Side-chain replacements in a minibinder against a DUF1905 domain-containing protein

Target, a DUF1905 domain-containing protein from Pseudomonadota (possibly a single domain of it): MTHPAPEHWAIDAGDADVALLDVPPAEARARRFEIDVRFVVRCPDRLAEAWHALTVELDGKRHWQRRIPTSNPGQTDSLDYHCRVEVPAGAPLRIRALAQAHGARRLQLRIDAEEA

Starting design, a minibinder of 75 residues: SEDEREFRRLAARASAGIATAEDMEQFRQYFRRLAAANKRFLDIYFDARRELRRKFYEEHPGMDEEDFNRYYGGQ

Predicted starting complex, target first:
Amino acid sequence: MTHPAPEHWAIDAGDADVALLDVPPAEARARRFEIDVRFVVRCPDRLAEAWHALTVELDGKRHWQRRIPTSNPGQTDSLDYHCRVEVPAGAPLRIRALAQAHGARRLQLRIDAEEA
Amino acid sequence: SEDEREFRRLAARASAGIATAEDMEQFRQYFRRLAAANKRFLDIYFDARRELRRKFYEEHPGMDEEDFNRYYGGQ
């Protein structure tokens, strides 16, 4: 009898302002996931009052949120978040990421869920 | 380019779990510059950070993301 291969779920939403990753249930086992969410912006050559923000929701509840001033003119800036979660047997996991930017252009919003 | 070579060198150190806090600060600076020109550097940067974090948790059971960021810098 072999152990099931570890799961890896991901969505790359590109420059969209929302990403949704639905991990289906596993009936026979509890699972532990490492969740990584990243939001990257492209900064214009001149920044004036720029900021960007990332919100992460797990199963419909806000889990983490941060808003920071955007810096690095002509380069990139980012926000990323990592957490570890336990998912009981028979339970799904829904991860939602919301990205906001002002004065900078959204470049990438991506969610990864990798079973530990 | 020389920037790209250095970025990849630092990514390899991070992935192997031997990067210092100074390495990771340099890595962030190269990332900020290079990712503006080419999106392929996004995956390299975040994958290397993920591997470093995994090794950090293996070596420091009971530590969390806040501890990782305190040690290596980050948000």

The site lay mainly on β-strands of the target and offered acidic side chains (Asp36, Asp80, Glu114), basic ones (Arg38, Arg42, Arg84), the ring of His82 and nonpolar surface at Val40 and Leu107. In the starting design, binder helix 2 lay near target Asn72 and Thr76, helix 3 ran across the strands, and helix 4 approached target His82. All structures and binding effects described here were computed, and none was measured. Each round replaced one binder residue in the best design so far and compared the variant with that design.

Round 1. For this binder, Gln75Glu was predicted to be about neutral for binding. The binder's terminal glutamine had only grazed target Leu79 and Asp80, whereas the glutamate formed a salt bridge with target Arg66. Elsewhere, binder Arg32 and Leu42 gained contacts, but binder Asp43 came near the like charge of target Asp12. An ion pair at a chain end may be too mobile to add much. The starting design was retained.

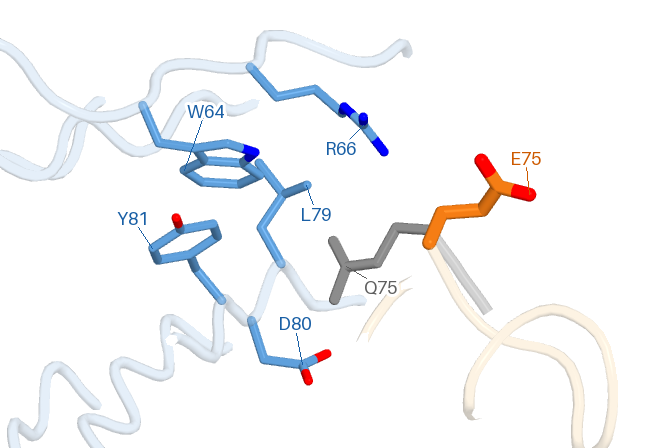
Gln75Glu, with the old side chain in gray, the new one in orange, and target Trp64, Arg66, Leu79, Asp80 and Tyr81 in blue. Dashes in these pictures mark polar contacts in a single prediction; the discussion ignores those that don't recur across predictions.

Round 2. After Arg53Leu, predicted binding to the target was greatly reduced. The arginine, in helix 3, had formed a salt bridge with target Asp36 and had lain against target His82, hydrogen-bonding to it. The variant could not be placed reliably on the target. Leucine has neither charge nor side-chain donors, so the loss of those polar interactions was a likely cause. Arg53 was kept.

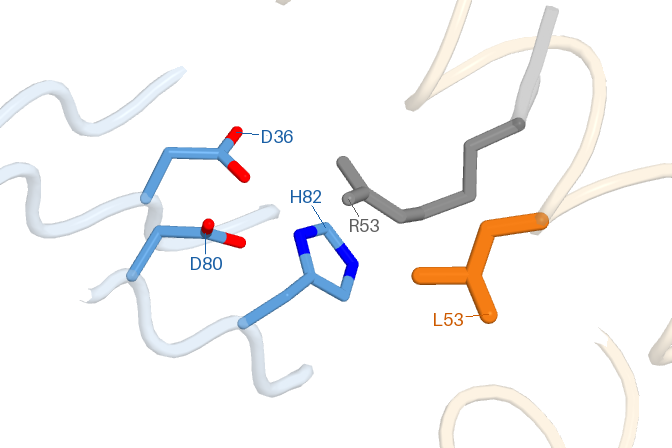
Arg53Leu beside target Asp36, Asp80 and His82.

Round 3. Here Glu65Tyr raised predicted binding by a large margin. The glutamate, in helix 4, had only rested against target His82. The tyrosine lay against target Asp80, Tyr81 and His82 and hydrogen-bonded to Asp80. A neutral ring with a hydroxyl plausibly suited this partly aromatic, partly acidic patch better than a carboxylate did. Binder Arg53 also gained a salt bridge to target Glu34, while binder Arg50 lost its bridge to target Asp112. This variant became the best design so far.

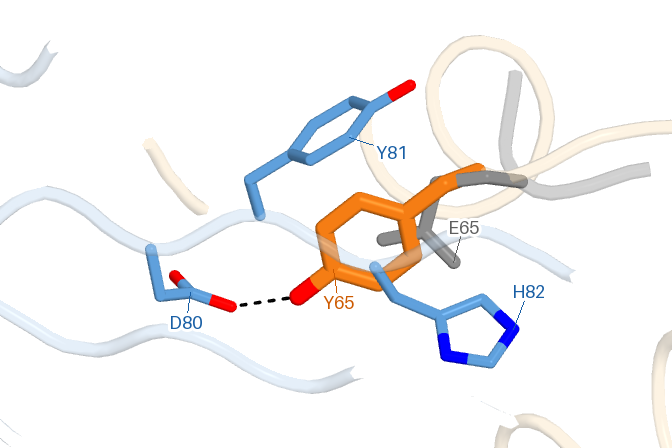
Glu65Tyr beside target Asp80, Tyr81 and His82.

Round 4. The reading for Lys39Glu was that it probably made no real difference to modelled affinity. In the best design so far, this helix 3 lysine had no persistent partner, whereas the glutamate leaned on target Leu107. Binder Arg32 switched a hydrogen bond from target Ser71 to Asn72, and binder Ala35 lost contact with target Thr76. The charge reversal was not carried forward.

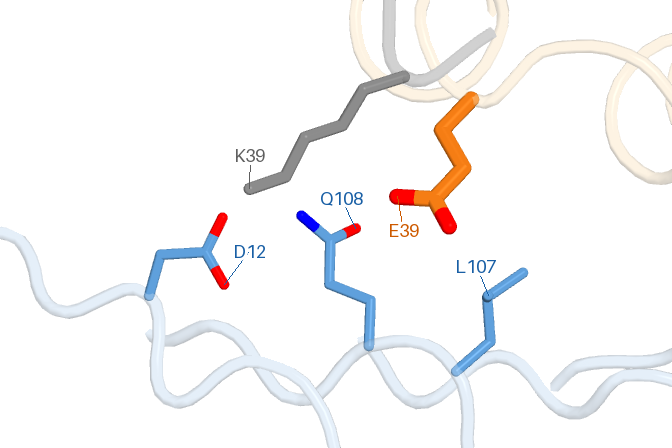
Lys39Glu with target Asp12, Leu107 and Gln108.

Round 5. In the Tyr57Asp variant, computed recognition of the target was far poorer than in the best design so far. The helix 3 tyrosine had hydrogen-bonded to target His82 and lain against both His82 and Arg84. No dependable binding geometry emerged for the variant. Aspartate was presumably too short, and too costly to strip of water, to stand in for the ring. Tyr57 was kept.

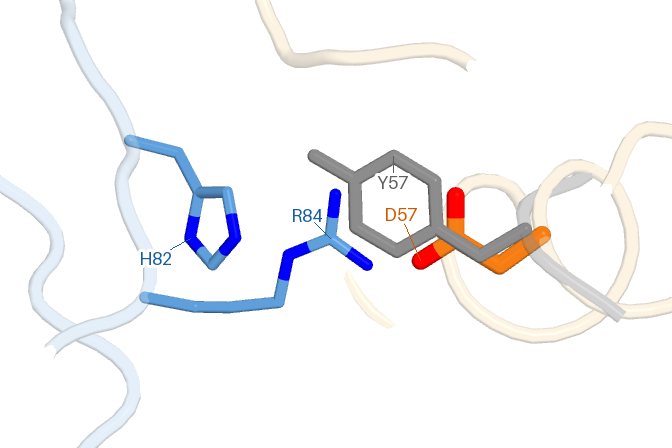
Tyr57Asp, with the variant laid onto the earlier design's pose, beside target His82 and Arg84.

Round 6. Binding was examined for Lys39Ser, and the prediction was near parity with the best design so far. Neither the long, charged lysine nor the small, polar serine held a lasting contact with the target, so there was apparently little to lose by shortening this side chain. The replacement was not adopted.

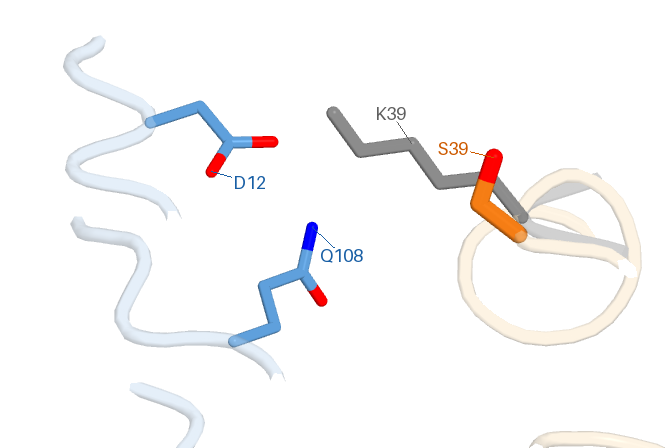
Lys39Ser with target Asp12 and Gln108.

Round 7. For this binder, Ala35Leu was predicted to hinder binding severely. The alanine, in helix 2, had sat against target Thr76. Leucine kept that contact and also reached target Val40, while binder Arg32 lost its hydrogen bond to target Ser71. These changes did not readily explain so large a loss, although the bulkier side chain may have disturbed the close seating of the helix. Ala35 was retained.

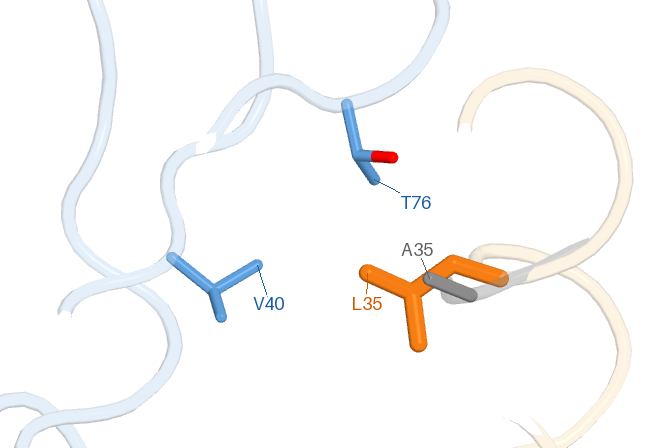
Ala35Leu beside target Val40 and Thr76.

Round 8. After Met63Trp, modelled binding to the target was essentially unchanged. This loop residue hydrogen-bonded to target Arg84 through its backbone both before and after the replacement. Such a bond needs no particular side chain, which may be why the large indole was tolerated without benefit. Methionine stayed in place, although the variant had added a hydrogen bond from binder Lys39 to the backbone of target Leu107.

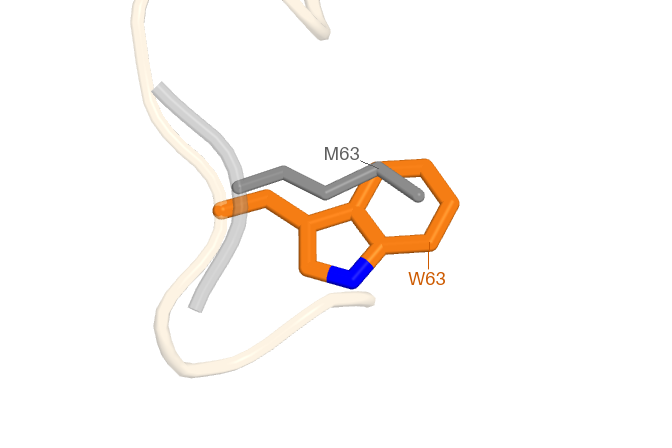
Met63Trp, with no target residue close enough to be drawn.

Round 9. Here Asp43Gln lowered predicted binding. The salt bridge between this helix 3 aspartate and target Arg38 gave way to a hydrogen bond, and binder Phe46 lost contact with target Val40. The disturbance to neighboring packing may have mattered, but the contacts did not establish a cause. The replacement was set aside.

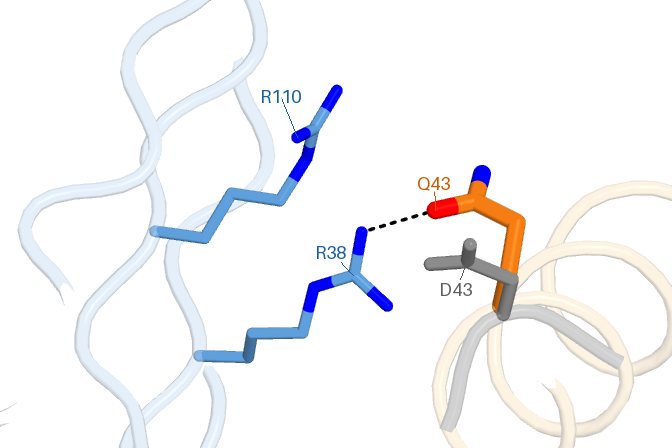
Asp43Gln with target Arg38 and Arg110.

Round 10. Lys39Arg was read as making probably no real difference to computed affinity. Where the lysine had lacked a stable contact, the arginine merely brushed target Asp12 and Gln108. It preserved the positive charge, but its broader guanidinium group formed no salt bridge. The best design so far was unchanged.

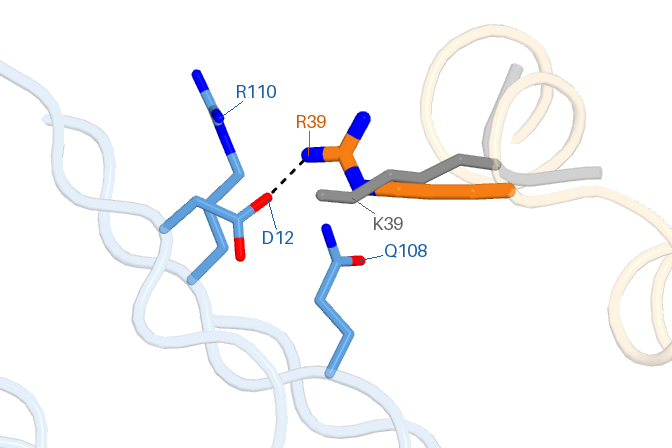
Lys39Arg with target Asp12, Gln108 and Arg110.

Round 11. In the Tyr57His variant, predicted recognition of the target was about equal to that of the best design so far. Histidine lacked the tyrosine's hydrogen bond to target His82 and only skimmed His82 and Arg84. Contacts from binder Arg32 to target Ser71 and from binder Ala35 to target Thr76 also lapsed. Set beside Tyr57Asp, this suggested that an aromatic ring, or the absence of negative charge, mattered more than the hydrogen bond. Tyrosine was retained.

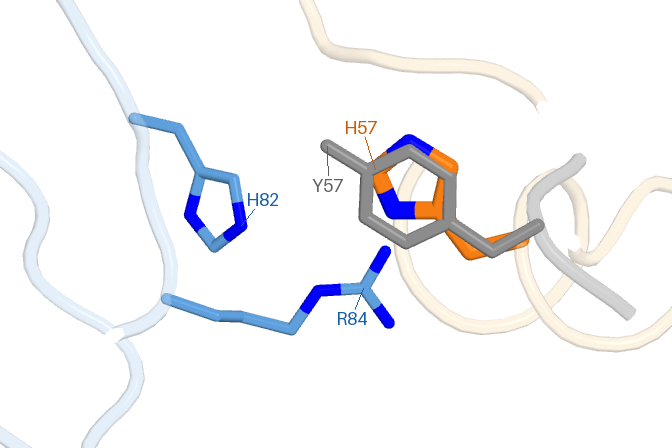
Tyr57His beside target His82 and Arg84.

Round 12. When binding was examined for Leu42Ile, the computed result was a gain over the best design so far. The helix 3 leucine had contacted target Val40 and Gln108, and isoleucine kept both while adding target Arg38. Branching nearer the backbone may have fitted this strand surface more closely. The gain came even though binder Phe46 lost contact with target Val40 and binder Arg49 lost its salt bridge to target Asp80. Ile42 was carried forward with Tyr65.

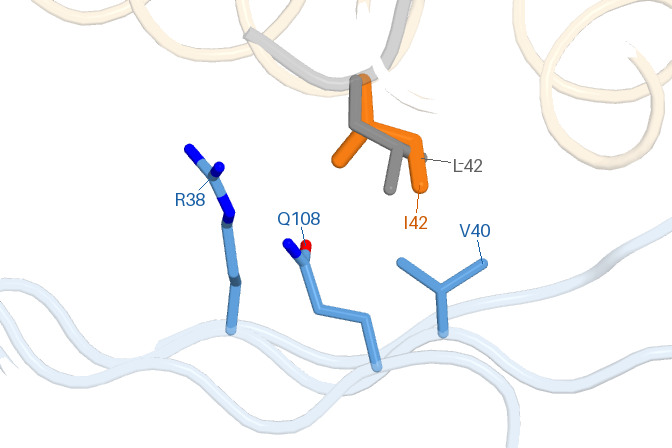
Leu42Ile beside target Arg38, Val40 and Gln108.

Round 13. For this binder, Tyr65His was predicted to hinder binding. Histidine preserved the hydrogen bond to target Asp80 and the contacts with target Tyr81 and His82, but no longer packed against Asp80. Binder Arg49 regained its salt bridge, whereas binder Arg53 and Arg54 lost theirs to target Glu34, and Arg53 lost its hydrogen bond to target His82. The smaller ring probably filled the patch less well and unsettled its neighbors. Tyr65 was kept.

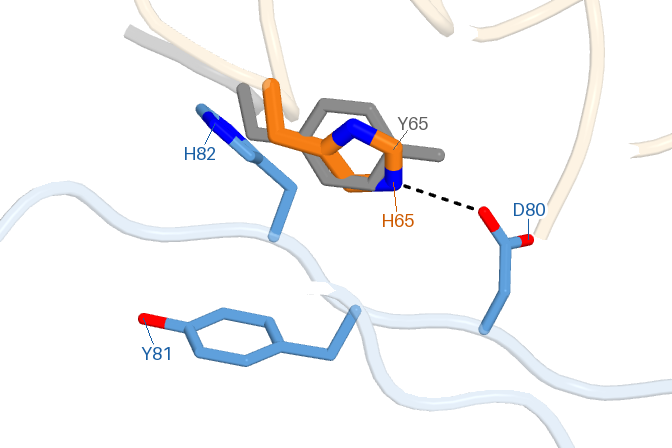
Tyr65His beside target Asp80, Tyr81 and His82.

Round 14. After Asp43Arg, binding to the target was expected to remain about the same. The salt bridge to target Arg38 disappeared, and the new arginine made only glancing contact with that residue. Tolerance of a charge reversal implied that the bridge contributed little in this design, perhaps helped by a flexible side chain keeping the like charges apart. The replacement was not adopted.

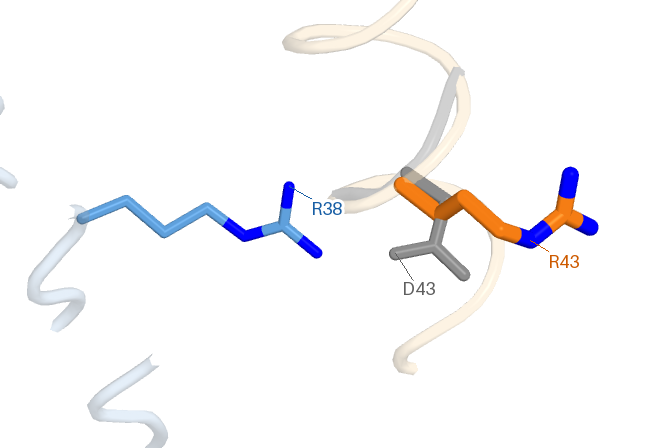
Asp43Arg beside target Arg38.

Round 15. Here Arg49Glu lowered modelled binding. The helix 3 arginine had by then only marginal contact with target Asp80, but glutamate placed a negative charge close to that carboxylate, making repulsion a likely cause. Binder Arg50 gained a salt bridge to target Asp36, while binder Arg32 parted from target Ser71 and binder Gln75 from target Ile68. Arg49 was retained.

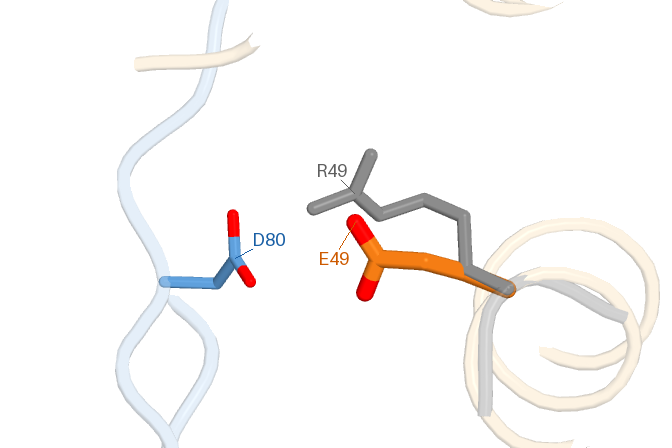
Arg49Glu beside target Asp80.

Round 16. The reading for Asp43Ser was probably no real change in predicted affinity. Serine exchanged the salt bridge to target Arg38 for a hydrogen bond. Glutamine had made the same exchange and fared worse, so loss of charge alone seemed insufficient to explain that earlier result, although glutamine was tried before Ile42 was present. Asp43 remained.

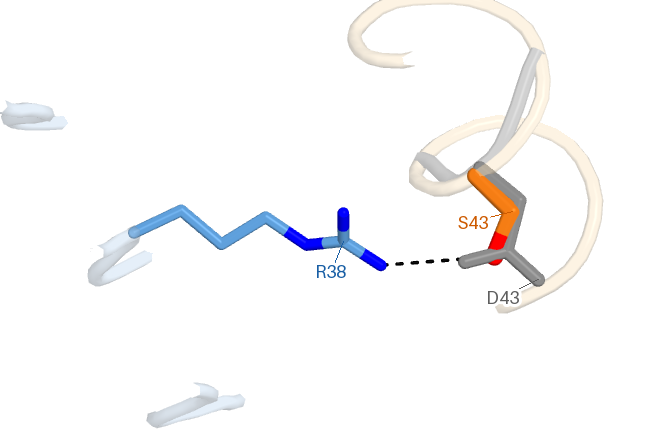
Asp43Ser beside target Arg38.

Round 17. In the Arg33Gln variant, modelled recognition of the target roughly matched that of the best design so far. Both side chains reached from helix 2 to rest against target Gln75, a contact that apparently needed no positive charge. Binder Arg32 lost its hydrogen bond to target Ser71 without evident cost. The replacement was not carried forward.

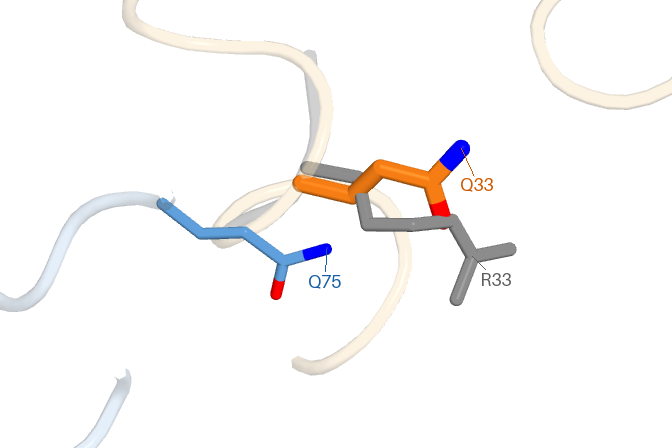
Arg33Gln beside target Gln75.

Round 18. Binding was examined for Arg32Phe, and the prediction was a gain over the best design so far. This helix 2 position gave up its hydrogen bond to target Ser71 and its salt bridge to target Asp77, but kept its backbone hydrogen bonding with target Thr76. Its packing spread from target Asn72 to include Thr76 and Asp77, and binder Phe31, Ala36 and Lys39 gained contacts with target Ser78, Gln75 and Leu107, respectively. A snugger fit around the flat ring plausibly outweighed the lost polar interactions. Phe32 was carried forward.

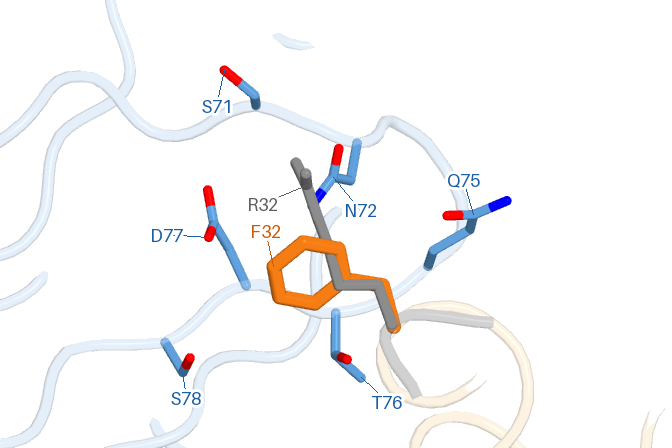
Arg32Phe with target Ser71, Asn72, Gln75, Thr76, Asp77 and Ser78.

Round 19. For this binder, now carrying Phe32 and Ile42, Lys39Arg was again predicted to be about neutral. The lysine had lain against target Leu107, whereas arginine only grazed target Asp12, Leu107 and Gln108. As with the earlier replacements here, the result pointed to a peripheral position with little side-chain preference. Lysine was kept.

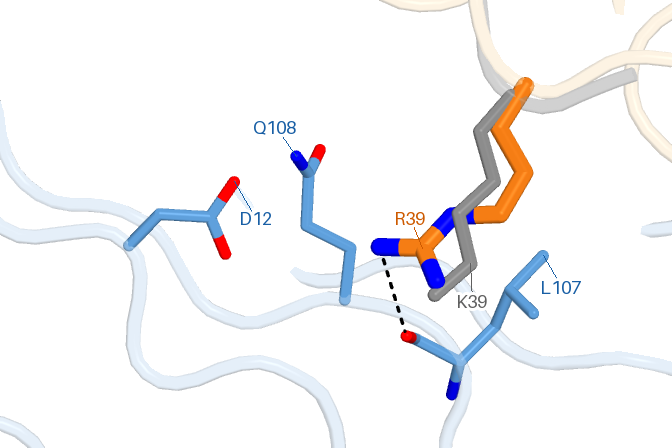
Lys39Arg with target Asp12, Leu107 and Gln108.

The best design overall combined Arg32Phe, Leu42Ile and Glu65Tyr. It was predicted to bind far better than the starting design, and its interface was modelled with confidence.

Final design: SEDEREFRRLAARASAGIATAEDMEQFRQYFFRLAAANKRFIDIYFDARRELRRKFYEEHPGMDYEDFNRYYGGQ

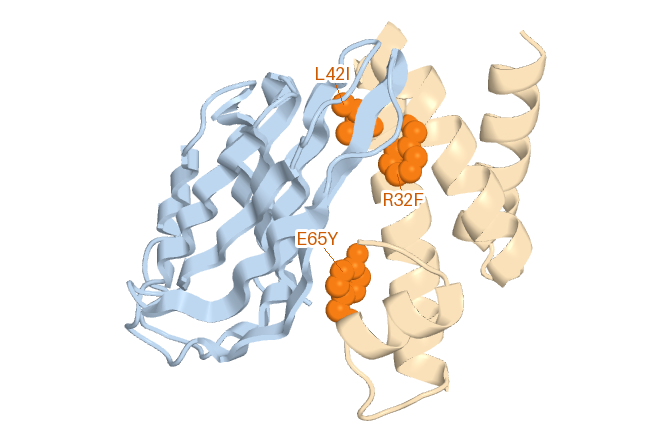
The whole final complex, with the target in pale blue, the binder in pale orange and the side chains that differ from the start as orange spheres.

Taken together, the predictions favored a binder that gathered aromatic and basic side chains around target His82. Tyrosine at binder position 65, covering target Asp80 to His82, was preferred to glutamate or histidine. Position 53 favored arginine, paired with target Glu34 and Asp36, over nonpolar leucine, and position 57 accepted the ring of either tyrosine or histidine. Elsewhere, the predictions favored close nonpolar fit: isoleucine at binder position 42 against target Arg38, Val40 and Gln108, phenylalanine at 32 beside the backbone hydrogen bonding to target Thr76, and a small alanine at 35.

The predictions argued against acidic residues at binder positions 49 and 57, the bulk of leucine at 35 and, for unclear reasons, glutamine at 43, where serine and arginine were tolerated. Binder positions 33, 39, 63 and 75 were indifferent to the replacements tried. Despite the many charges on this target, an added salt bridge did not ensure better predicted binding, and each computed gain came from an uncharged side chain that packed more broadly against the site.